Editing an antibody Fv against archaeal ribosomal protein uS17

The starting design was an antibody Fv directed at uS17, a protein of the archaeal small ribosomal subunit. All structures and outcomes described here were computed, and none was measured.

Target sequence: MKKSQEDKVKVRDIGVDVTPPSEKCDDPHCPFHGVLSVRGAIIEGVVVSTRMQGTITVEREHQRYIPKYERFEKRTRRYFAHHPSCIKAAQGDTVKIMECRPLSKEVSFVVIERKG

Starting design: VH: DVQLQESGPSLVKPSQTLSLTCSVTGDSVRKNIWSWIRKFPGNRLEYMGYVNLSGSTTYNPSLKSRISITRDTSKNQYYLDLNSVTTEDTATYYCANDGDKYWGQGTLVTVSA VL: DIVLTQSPATLSVTPGNSVSLSCRASQSVDYQLHWYQQKSHESPRLLIKAADIRMSGIPSRFSGSGSGTDFTLSINSVETEDFGMYFCQQSMGDIPTFGGGTKLEIK

Folding the sequences together gives this model.
């Protein structure tokens, strides 16, 4: 059985400088192969869970030093991001995500790149 | 480079608590997911649990009432406590970065009267 | 629980020949399937992440394929250093689980 010799993967330009995925997917919520638009800043974080179908949980840590008290304030934010199958992110990976329209009550981000 | 090293007793008596330390160099315990995995005699691997960046833990349901994973970010260490051990807990215990790129050398813990 | 079944349990091979190791999941794990090698007296080593992503420093003779429930680790032209245990692991469920392993041994 032969794969299609035409219909090469058409990858949308999502307006940011990331390496687009080399594999195609049929996910309508993929920013590269579907119709989902992305916006806002690129957020980089660590994948902490992949247990939900098509959705990953990403955590990003930020520390702020308060010189008056000579201490750091810890800030951790959790994001739920849609995970198109063409970007194979796994637990422990660093990924880039961007905001999109709400796909569900808690999912308003999508993965755009896996850094490893 | 990230390096992990397990330390703790090699012999524990039944009904006692097994306590192990993983010392991490080359990365911050606060900035990654850190796990404990054990290998039983007969080459069976079991994922015991992990702690994520926020300090939240997830445990294997088979161990849930007995296991505790904690961390000390100032010492760059994380810990395993396994309560009420039996001879069936005899295994080689590994700490690992979650994403499982980096593993410790492993430490054999024997549970014997 | 997602059960991973590895086959064969033991695979005898002459160095220079190629082999394929199978891992089958009891339910779909999408691409969340990883391959480890463990030699005697060593820690497991991650070879392949997410079904087909070869880790840095892993020889090109190792490759992974599959998605969903059926996965394969291929070793092209086995070398003597490749003998040992091979485990698959899924990370789709609440807690990762491992397959029972395949022992690769010299014929």
């Amino acid at each position: 059985m032969k794969k299609s010799q035409e219909d090469k993967v058409k990858v949308r330009d999502i307006g940011v400088d990331v390496t687009p995925p080399s594999e195609k997917c049929d996910d309508p919520h993929c920013p590269f192969h579907g119709v989902l638009s992305v916006r806002g800043a690129i957020i980089e974080g660590v994948v902490v869970s992949t247990r939900m179908q098509g959705t990953i949980t990403v955590e990003r840590e930020h520390q702020r030093y308060i010189p008056k008290y000579e201490r750091f304030e810890k800030r951790t934010r959790r994001y739920f991001a849609h995970h198109p199958s063409c970007i194979k992110a796994a637990q422990g990976d660093t990924v880039k995500i961007m905001e999109c329209r709400p796909l569900s009550k808690e999912v308003s981000f999508v993965v755009i790149e896996r850094k490893g | 480079d990230v390096q992990l090293q397990e330390s703790g007793p090699s012999l524990v008596k039944p009904s006692q608590t097994l306590s192990l330390t993983c010392s991490v160099t080359g990365d911050s315990v606060r900035k990654n997911i850190w796990s404990w995995i054990r290998k039983f005699p007969g080459n069976r691997l079991e994922y015991m649990g992990y702690v994520n960046l926020s300090g939240s833990t997830t445990y294997n349901p088979s161990l849930k009432s007995r296991i505790s994973i904690t961390r000390d970010t100032s010492k760059n260490q994380y810990y395993l406590d396994l309560n009420s051990v039996t001879t069936e807990d005899t295994a080689t215990y590994y700490c690992a970065n979650d994403g499982d790129k980096y593993w410790g050398q492993g430490t054999l813990v024997t549970v014997s009267a | 629980d997602i059960v991973l079944t590895q086959s064969p349990a033991t695979l005898s091979v002459t160095p220079g020949n190629s082999v394929s190791l199978s891992c089958r999941a009891s339910q779909s794990v999408d691409y969340q399937l990883h391959w480890y090698q463990q030699k005697s007296h060593e820690s497991p080593r991650l070879l392949i992440k997410a079904a087909d992503i070869r880790m840095s420093g892993i020889p090109s003779r190792f490759s992974g394929s599959g998605s969903g429930t059926d996965f394969t680790l291929s070793i092209n032209s086995v070398e003597t250093e490749d003998f040992g245990m091979y485990f698959c692991q899924q990370s789709m469920g609440d807690i990762p689980t491992f397959g029972g392993g395949t022992k690769l041994e010299i014929k």

Binder residues carry the prefix H: for the heavy chain or L: for the light chain, while target residues have no prefix. Numbering runs sequentially along each chain and follows no antibody scheme.

The heavy chain sat on the target's strands. H:I33 and H:N52 rested against V48, H:L53 against V46, and H:S54 against T76. H:S54 also hydrogen-bonded to E59, and H:R30 formed a salt bridge with E61 beside the like-charged K74.

The light chain mostly met loops. L:Y31 lay against S85 and K88, and L:Q32 against T50 and A90. L:D30 and L:M92 reached Q53, and the backbone of L:S91 hydrogen-bonded to T50. Salt bridges joined L:K49 to D93, L:D52 to K88, and L:D94 to R51. Each round applied its edits to the best design so far.

Round 1. For this binder, L:Q32W with L:H34V was predicted to hinder binding severely. In CDR-L1, L:Q32 had fitted against T50 and A90 and hydrogen-bonded to the backbone of A89, while L:H34 only grazed A90. The variant could not be placed reliably on the target, so its contacts were unknown. A bulky indole may have been a poor substitute for an amide that bonded to the target's backbone, though the valine could also have contributed. Both edits were dropped.

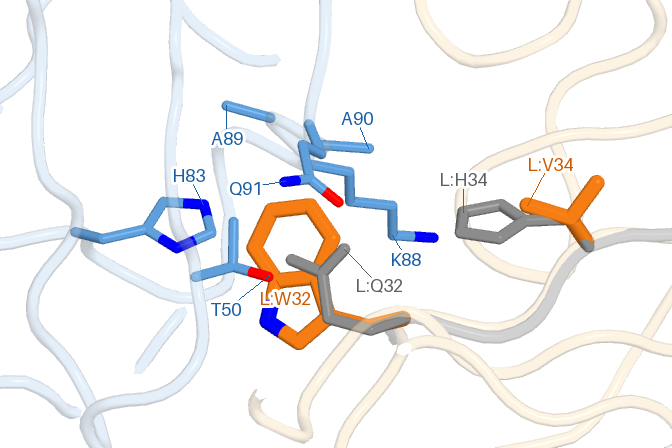
L:Q32W and L:H34V laid onto the earlier pose near target T50, H83, K88, A89, A90 and Q91, with old side chains gray, new ones orange and target residues blue. These views use one predicted model apiece and draw its polar contacts as dashes; the text goes by what most predictions agree on, which may be fewer bonds.

Round 2. The predicted effect of H:I33T and L:D52S on binding was strongly negative. H:I33 in CDR-H1 had made a hydrophobic contact with V48, and L:D52 in CDR-L2 had paired with K88, although it also lay near the acidic E23. No dependable pose emerged. Threonine is smaller and more polar than isoleucine, and serine cannot form a salt bridge, so either edit might have removed a useful contact. The starting design stayed in place.

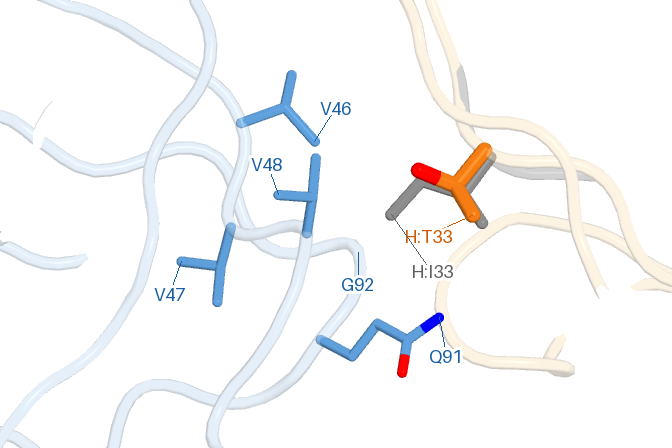
H:I33T with target V46, V47, V48, Q91 and G92.

Round 3. Once H:K101S and L:I53E were made, the modelled interaction with the target was badly undermined. H:K101 in CDR-H3 had held no steady contact, and L:I53 in CDR-L2 had only brushed K88 and R114. The variant had no trustworthy pose, and the old contacts did not explain the loss, since a glutamate might have been expected to suit those basic neighbours. Neither edit was kept.

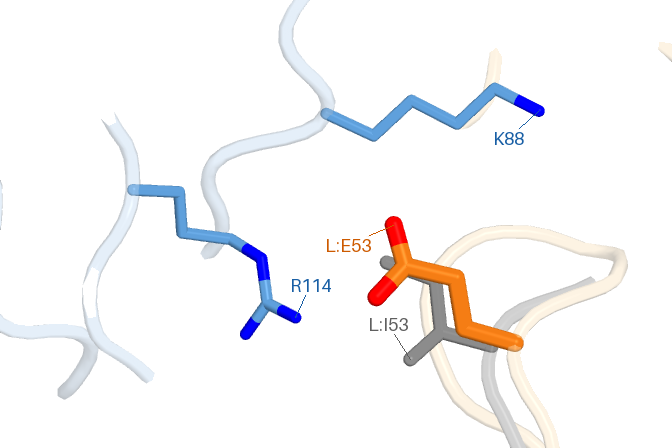
L:I53E laid onto the earlier pose beside target K88 and R114.

Round 4. With H:I33V and L:Y31H, the binder was predicted to be far looser than the best design so far. H:I33 had leaned on V48 and L:Y31 on S85 and K88, but the variant's position was too uncertain to assign new contacts. Both edits shrank a packing side chain, which may have reduced the surface buried by each chain. Both were discarded.

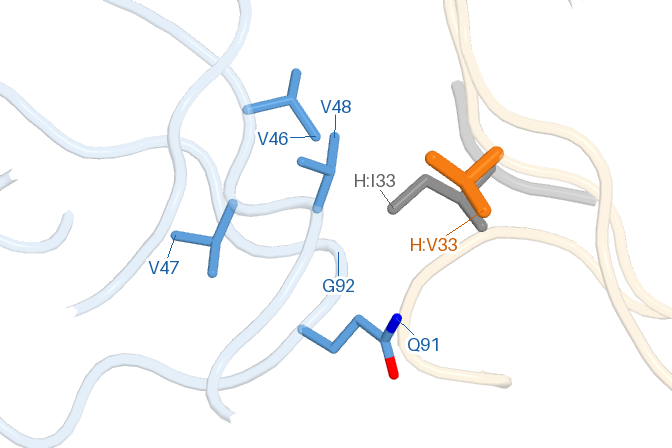
H:I33V laid onto the earlier pose near target V46, V47, V48, Q91 and G92.

Round 5. The mutant carrying H:L53P and H:D100N was predicted to bind the target more avidly than the best design so far. In CDR-H2, the leucine had packed against V46, whereas the proline lightly touched V46, V48, E59 and T76. In CDR-H3, neither H:D100 nor H:N100 made a steady contact. The contacts therefore offered little explanation. Proline may have stiffened its loop in a suitable shape, or removing the charge may have helped indirectly. Both edits were carried forward.

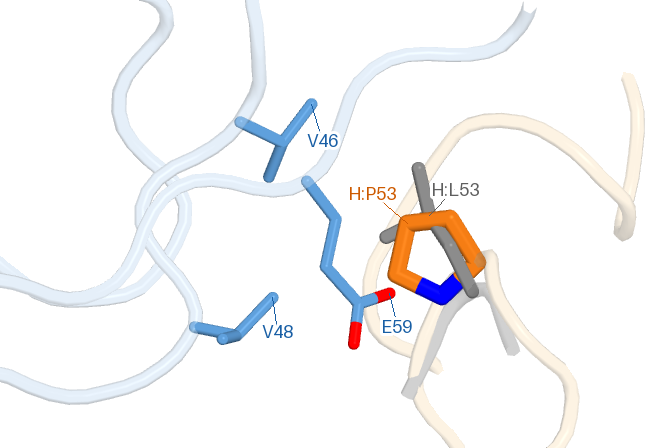
H:L53P with target V46, V48 and E59.

Round 6. The computed outcome of L:Y31F with L:P96G was a more stable complex. In the best design so far, L:Y31 had packed against K88 alone, while phenylalanine, the same ring without its hydroxyl, reached S85 as well. In CDR-L3, the glycine gave up the proline's faint contact with Q91. Elsewhere, L:Q32 gained packing against A90, and L:M92 lost its packing against R51. A better-seated ring was a plausible cause, but so was a more flexible CDR-L3. Both edits were kept.

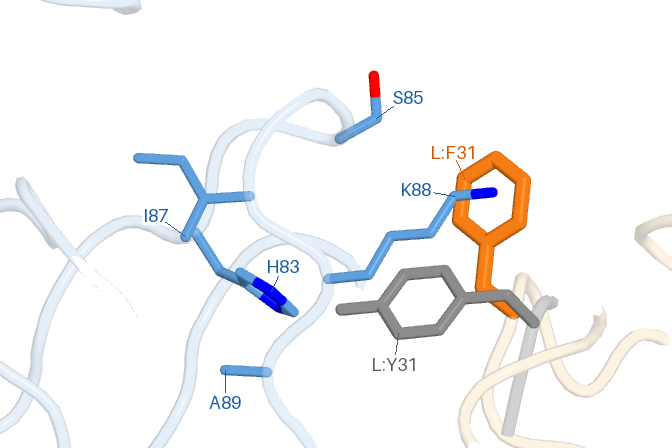
L:Y31F with target H83, S85, I87, K88 and A89.

Round 7. For this binder, H:Y50D with L:Q32L was predicted to hinder binding greatly. H:Y50 in CDR-H2 had lain against Q91 and hydrogen-bonded to it, and L:Q32 had still held T50, A90 and the backbone of A89. No reliable complex was found for the variant. Leucine is close to glutamine in size, but its side chain cannot hydrogen-bond, and aspartate has much less reach than tyrosine. Either change could have been responsible, and both were rejected.

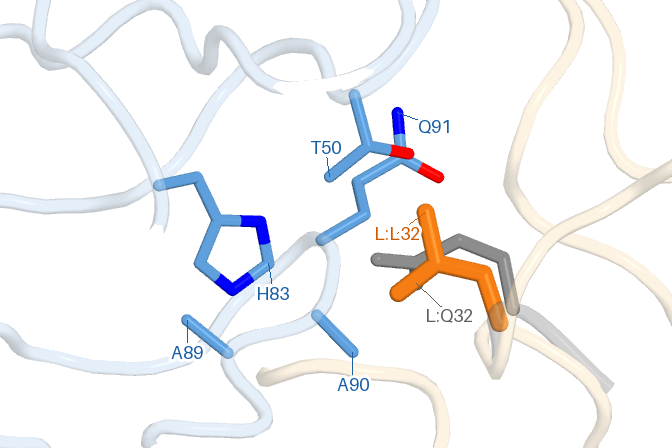
L:Q32L laid onto the earlier pose near target T50, H83, A89, A90 and Q91.

Round 8. The predicted effect of H:S56A and L:M92L on binding was about neutral. H:S56 in CDR-H2 had skimmed E59 and R78, and the alanine skimmed only R78. L:M92 in CDR-L3 had made glancing contacts with T50, R51 and Q53, while the leucine formed a backbone-to-backbone hydrogen bond with R51. That bond, which involves neither side chain, brought no evident net gain. The round 6 design remained the best so far.

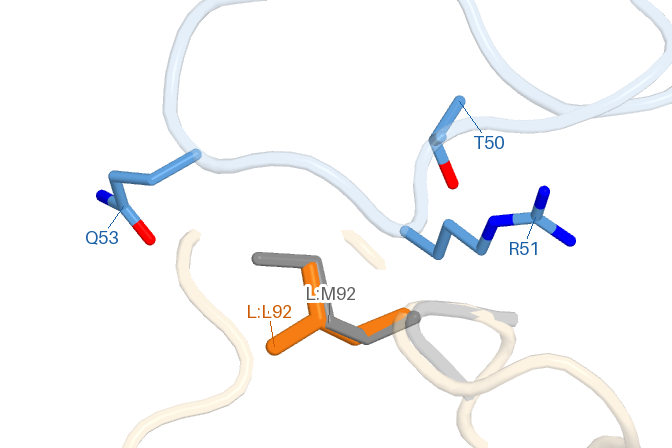
L:M92L with target T50, R51 and Q53.

Round 9. Once H:Y50R and H:G99V were made, the modelled interaction was preserved at about the level of the best design so far. The arginine kept the tyrosine's packing and hydrogen bond with Q91 and added a bond to the backbone of V48. In CDR-H3, the valine pressed against Q91, where glycine had scarcely reached Q91 and G92. H:I33 also gained packing against G92, and H:P53 against V46. The cost of burying a charge or ordering a flexible side chain may have offset these gains. The edits were not adopted.

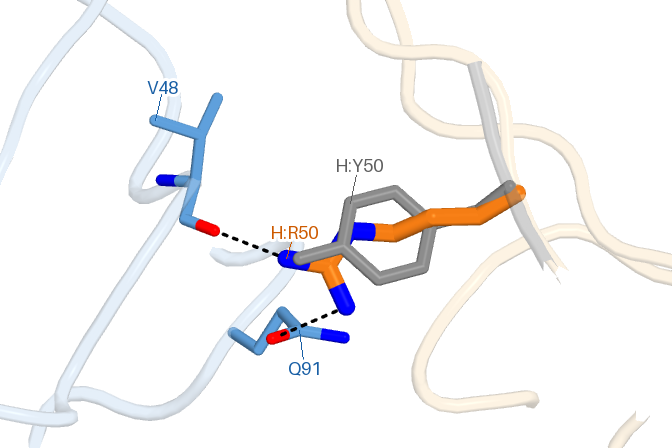
H:Y50R with target V48 and Q91.

Round 10. With H:S54D and L:S91L, the binder was predicted to be looser than the best design so far. H:S54 in CDR-H2 had hydrogen-bonded to E59 through both backbone and side chain. The aspartate kept the backbone bond and the T76 contact and gained a salt bridge with R78, but it lost the side-chain bond and pressed a negative charge against E59. In CDR-L3, L:L91 retained the backbone bond to T50 and added packing against Q91. Repulsion from E59 was a likely cause, though the leucine could not be ruled out. Both edits were dropped.

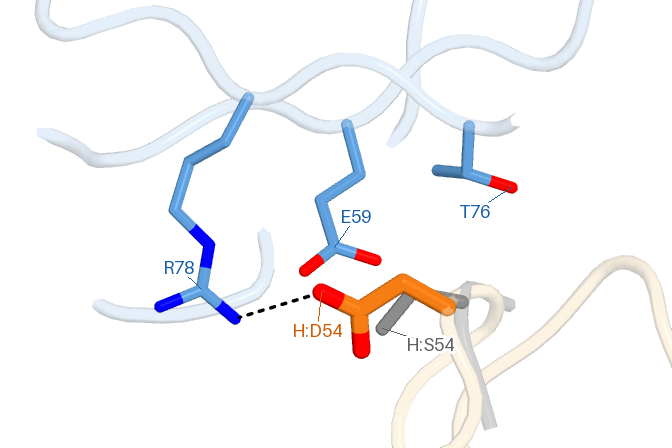
H:S54D with target E59, T76 and R78.

Round 11. The computed outcome of L:F31R with L:K49R was a greatly destabilized complex. L:F31 had rested on S85 and K88, while the framework residue L:K49 had packed against A90 and D93 and formed a salt bridge with the latter. The variant could not be positioned with confidence. L:R31 may have been repelled by K88, and L:R49, despite keeping the charge, may have fitted less well than lysine. Neither edit was retained.

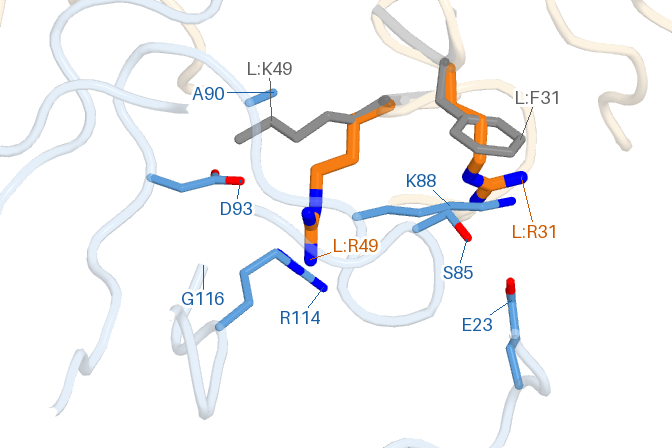
L:K49R and L:F31R laid onto the earlier pose near target E23, S85, K88, A90, D93 and R114.

Round 12. The mutant carrying L:F31I and L:M92L was predicted to bind less avidly than the best design so far. The isoleucine kept the contact with K88 but lost S85. The leucine, replacing a loosely engaged methionine, again bonded to R51 through the backbone and also packed against Q53. Since L:M92L had been part of a neutral pair in round 8, the loss of the flat aromatic ring seemed the likelier cause. Both edits were set aside.

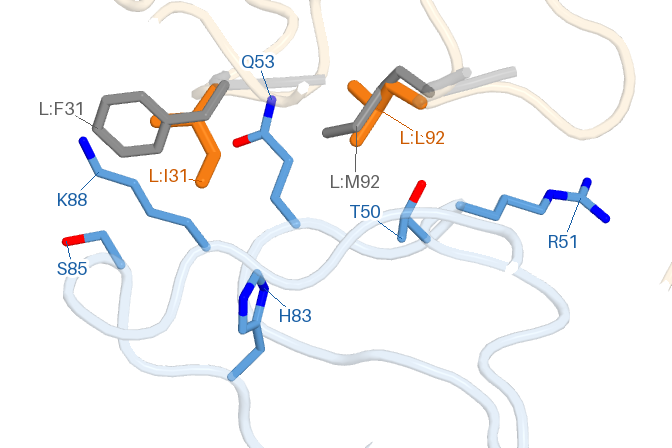
L:F31I and L:M92L with target T50, R51, Q53, H83, S85 and K88.

Round 13. For this binder, the combination of H:R30K, H:P53L and L:F31Y was predicted to hinder binding. In CDR-H1, the lysine touched E61 but lacked the arginine's salt bridge to it and its packing against K74. The other edits restored starting residues: H:L53 packed against V46 again, and L:Y31 held K88 without S85. H:Y50 also lost its hydrogen bond to Q91. The result was consistent with rounds 5 and 6, but the loss could not be divided among the edits, and none was kept.

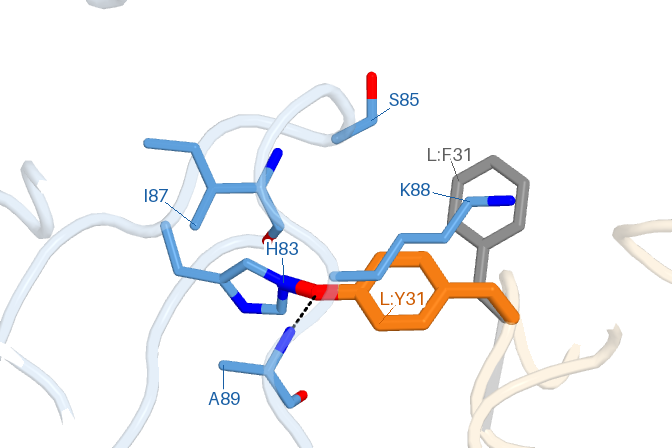
L:F31Y with target H83, S85, I87, K88 and A89.

Round 14. The predicted effect of H:S56T, L:D30E and L:I95N on binding was positive. L:D30 in CDR-L1 had by then only grazed Q53, whereas the glutamate packed against it and hydrogen-bonded to the backbone of G54. H:T56 kept a faint contact with R78 but not E59, and neither L:I95 nor L:N95 in CDR-L3 engaged the target steadily. H:N32 took over packing against V46 from H:I33 and settled against G92, bonding to its backbone. Glutamate's extra reach was the most direct explanation, although it was not tested alone. All three edits were carried forward.

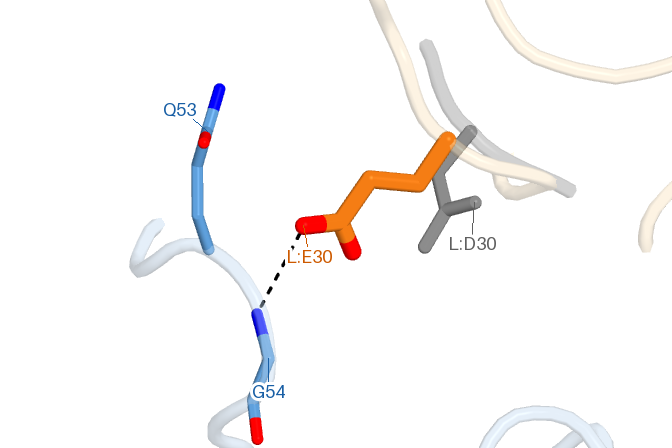
L:D30E with target Q53 and G54.

Round 15. Once H:I33V and L:A50T were made, the modelled interaction with the target was undermined. H:I33 had covered V48, Q91 and G92, and the shorter valine lost G92. In CDR-L2, the threonine turned light touches on K88 and A90 into packing. H:Y47 gained a hydrogen bond to Q91 as H:Y50 lost its own, and H:N32 stopped packing against V46 and G92. Looser heavy-chain packing may have outweighed the new contacts, though either edit could have caused the shift. Both were dropped.

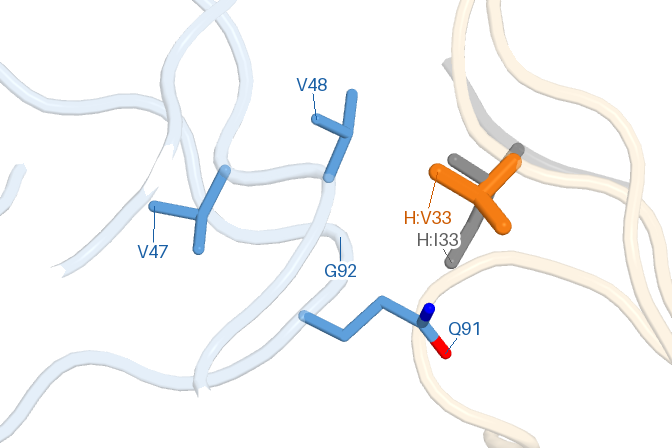
H:I33V with target V47, V48, Q91 and G92.

The best design overall came from round 14. It carried H:L53P, H:S56T, H:D100N, L:D30E, L:Y31F, L:I95N and L:P96G. Its interface was modelled with confidence, and it was predicted to bind far better than the starting design.

Final design: VH: DVQLQESGPSLVKPSQTLSLTCSVTGDSVRKNIWSWIRKFPGNRLEYMGYVNPSGTTTYNPSLKSRISITRDTSKNQYYLDLNSVTTEDTATYYCANDGNKYWGQGTLVTVSA VL: DIVLTQSPATLSVTPGNSVSLSCRASQSVEFQLHWYQQKSHESPRLLIKAADIRMSGIPSRFSGSGSGTDFTLSINSVETEDFGMYFCQQSMGDNGTFGGGTKLEIK

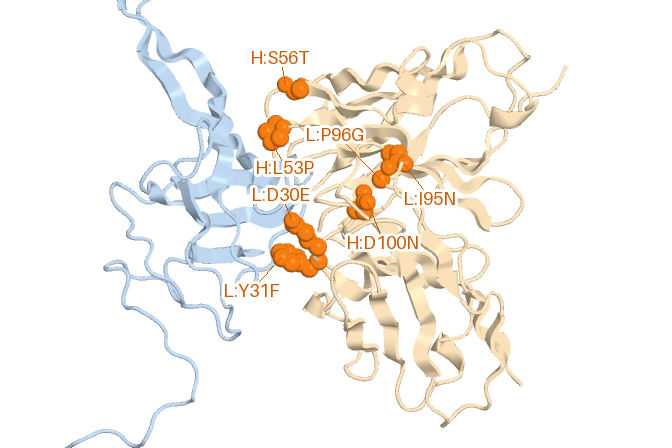
The whole final complex, with the target pale blue, the binder pale orange and the side chains that differ from the start as orange spheres.

Because edits always came in groups, the preferences at single positions remained inferences. On the heavy chain, the predictions favored a full-sized hydrophobic residue, H:I33, over V48, Q91 and G92, supported by H:N32. Target E59 was best met by the neutral hydrogen-bond donors H:N52 and H:S54, with H:P53 between them, and E61 by the positive H:R30. Q91 suited a long hydrogen-bonding side chain such as H:Y50, and arginine was tolerated there alongside H:G99V.

On the light chain, the predictions favored the nonpolar ring of L:F31 against H83, S85 and K88, the amide of L:Q32 at the A89 backbone, and the reach of L:E30 toward Q53 and G54. The hydrogen bonding of L:S91 to T50 persisted in the final design, as did the salt bridges from L:K49 to D93, L:D52 to K88 and L:D94 to R51.

The predictions disfavored variants that shortened H:I33, replaced L:Q32 with a hydrophobic residue, removed the ring of L:F31, altered the salt-bridging H:R30, L:K49 or L:D52, or put an acid against E59. Added contacts alone were a poor guide, and the favored designs refined the fit while keeping these anchors.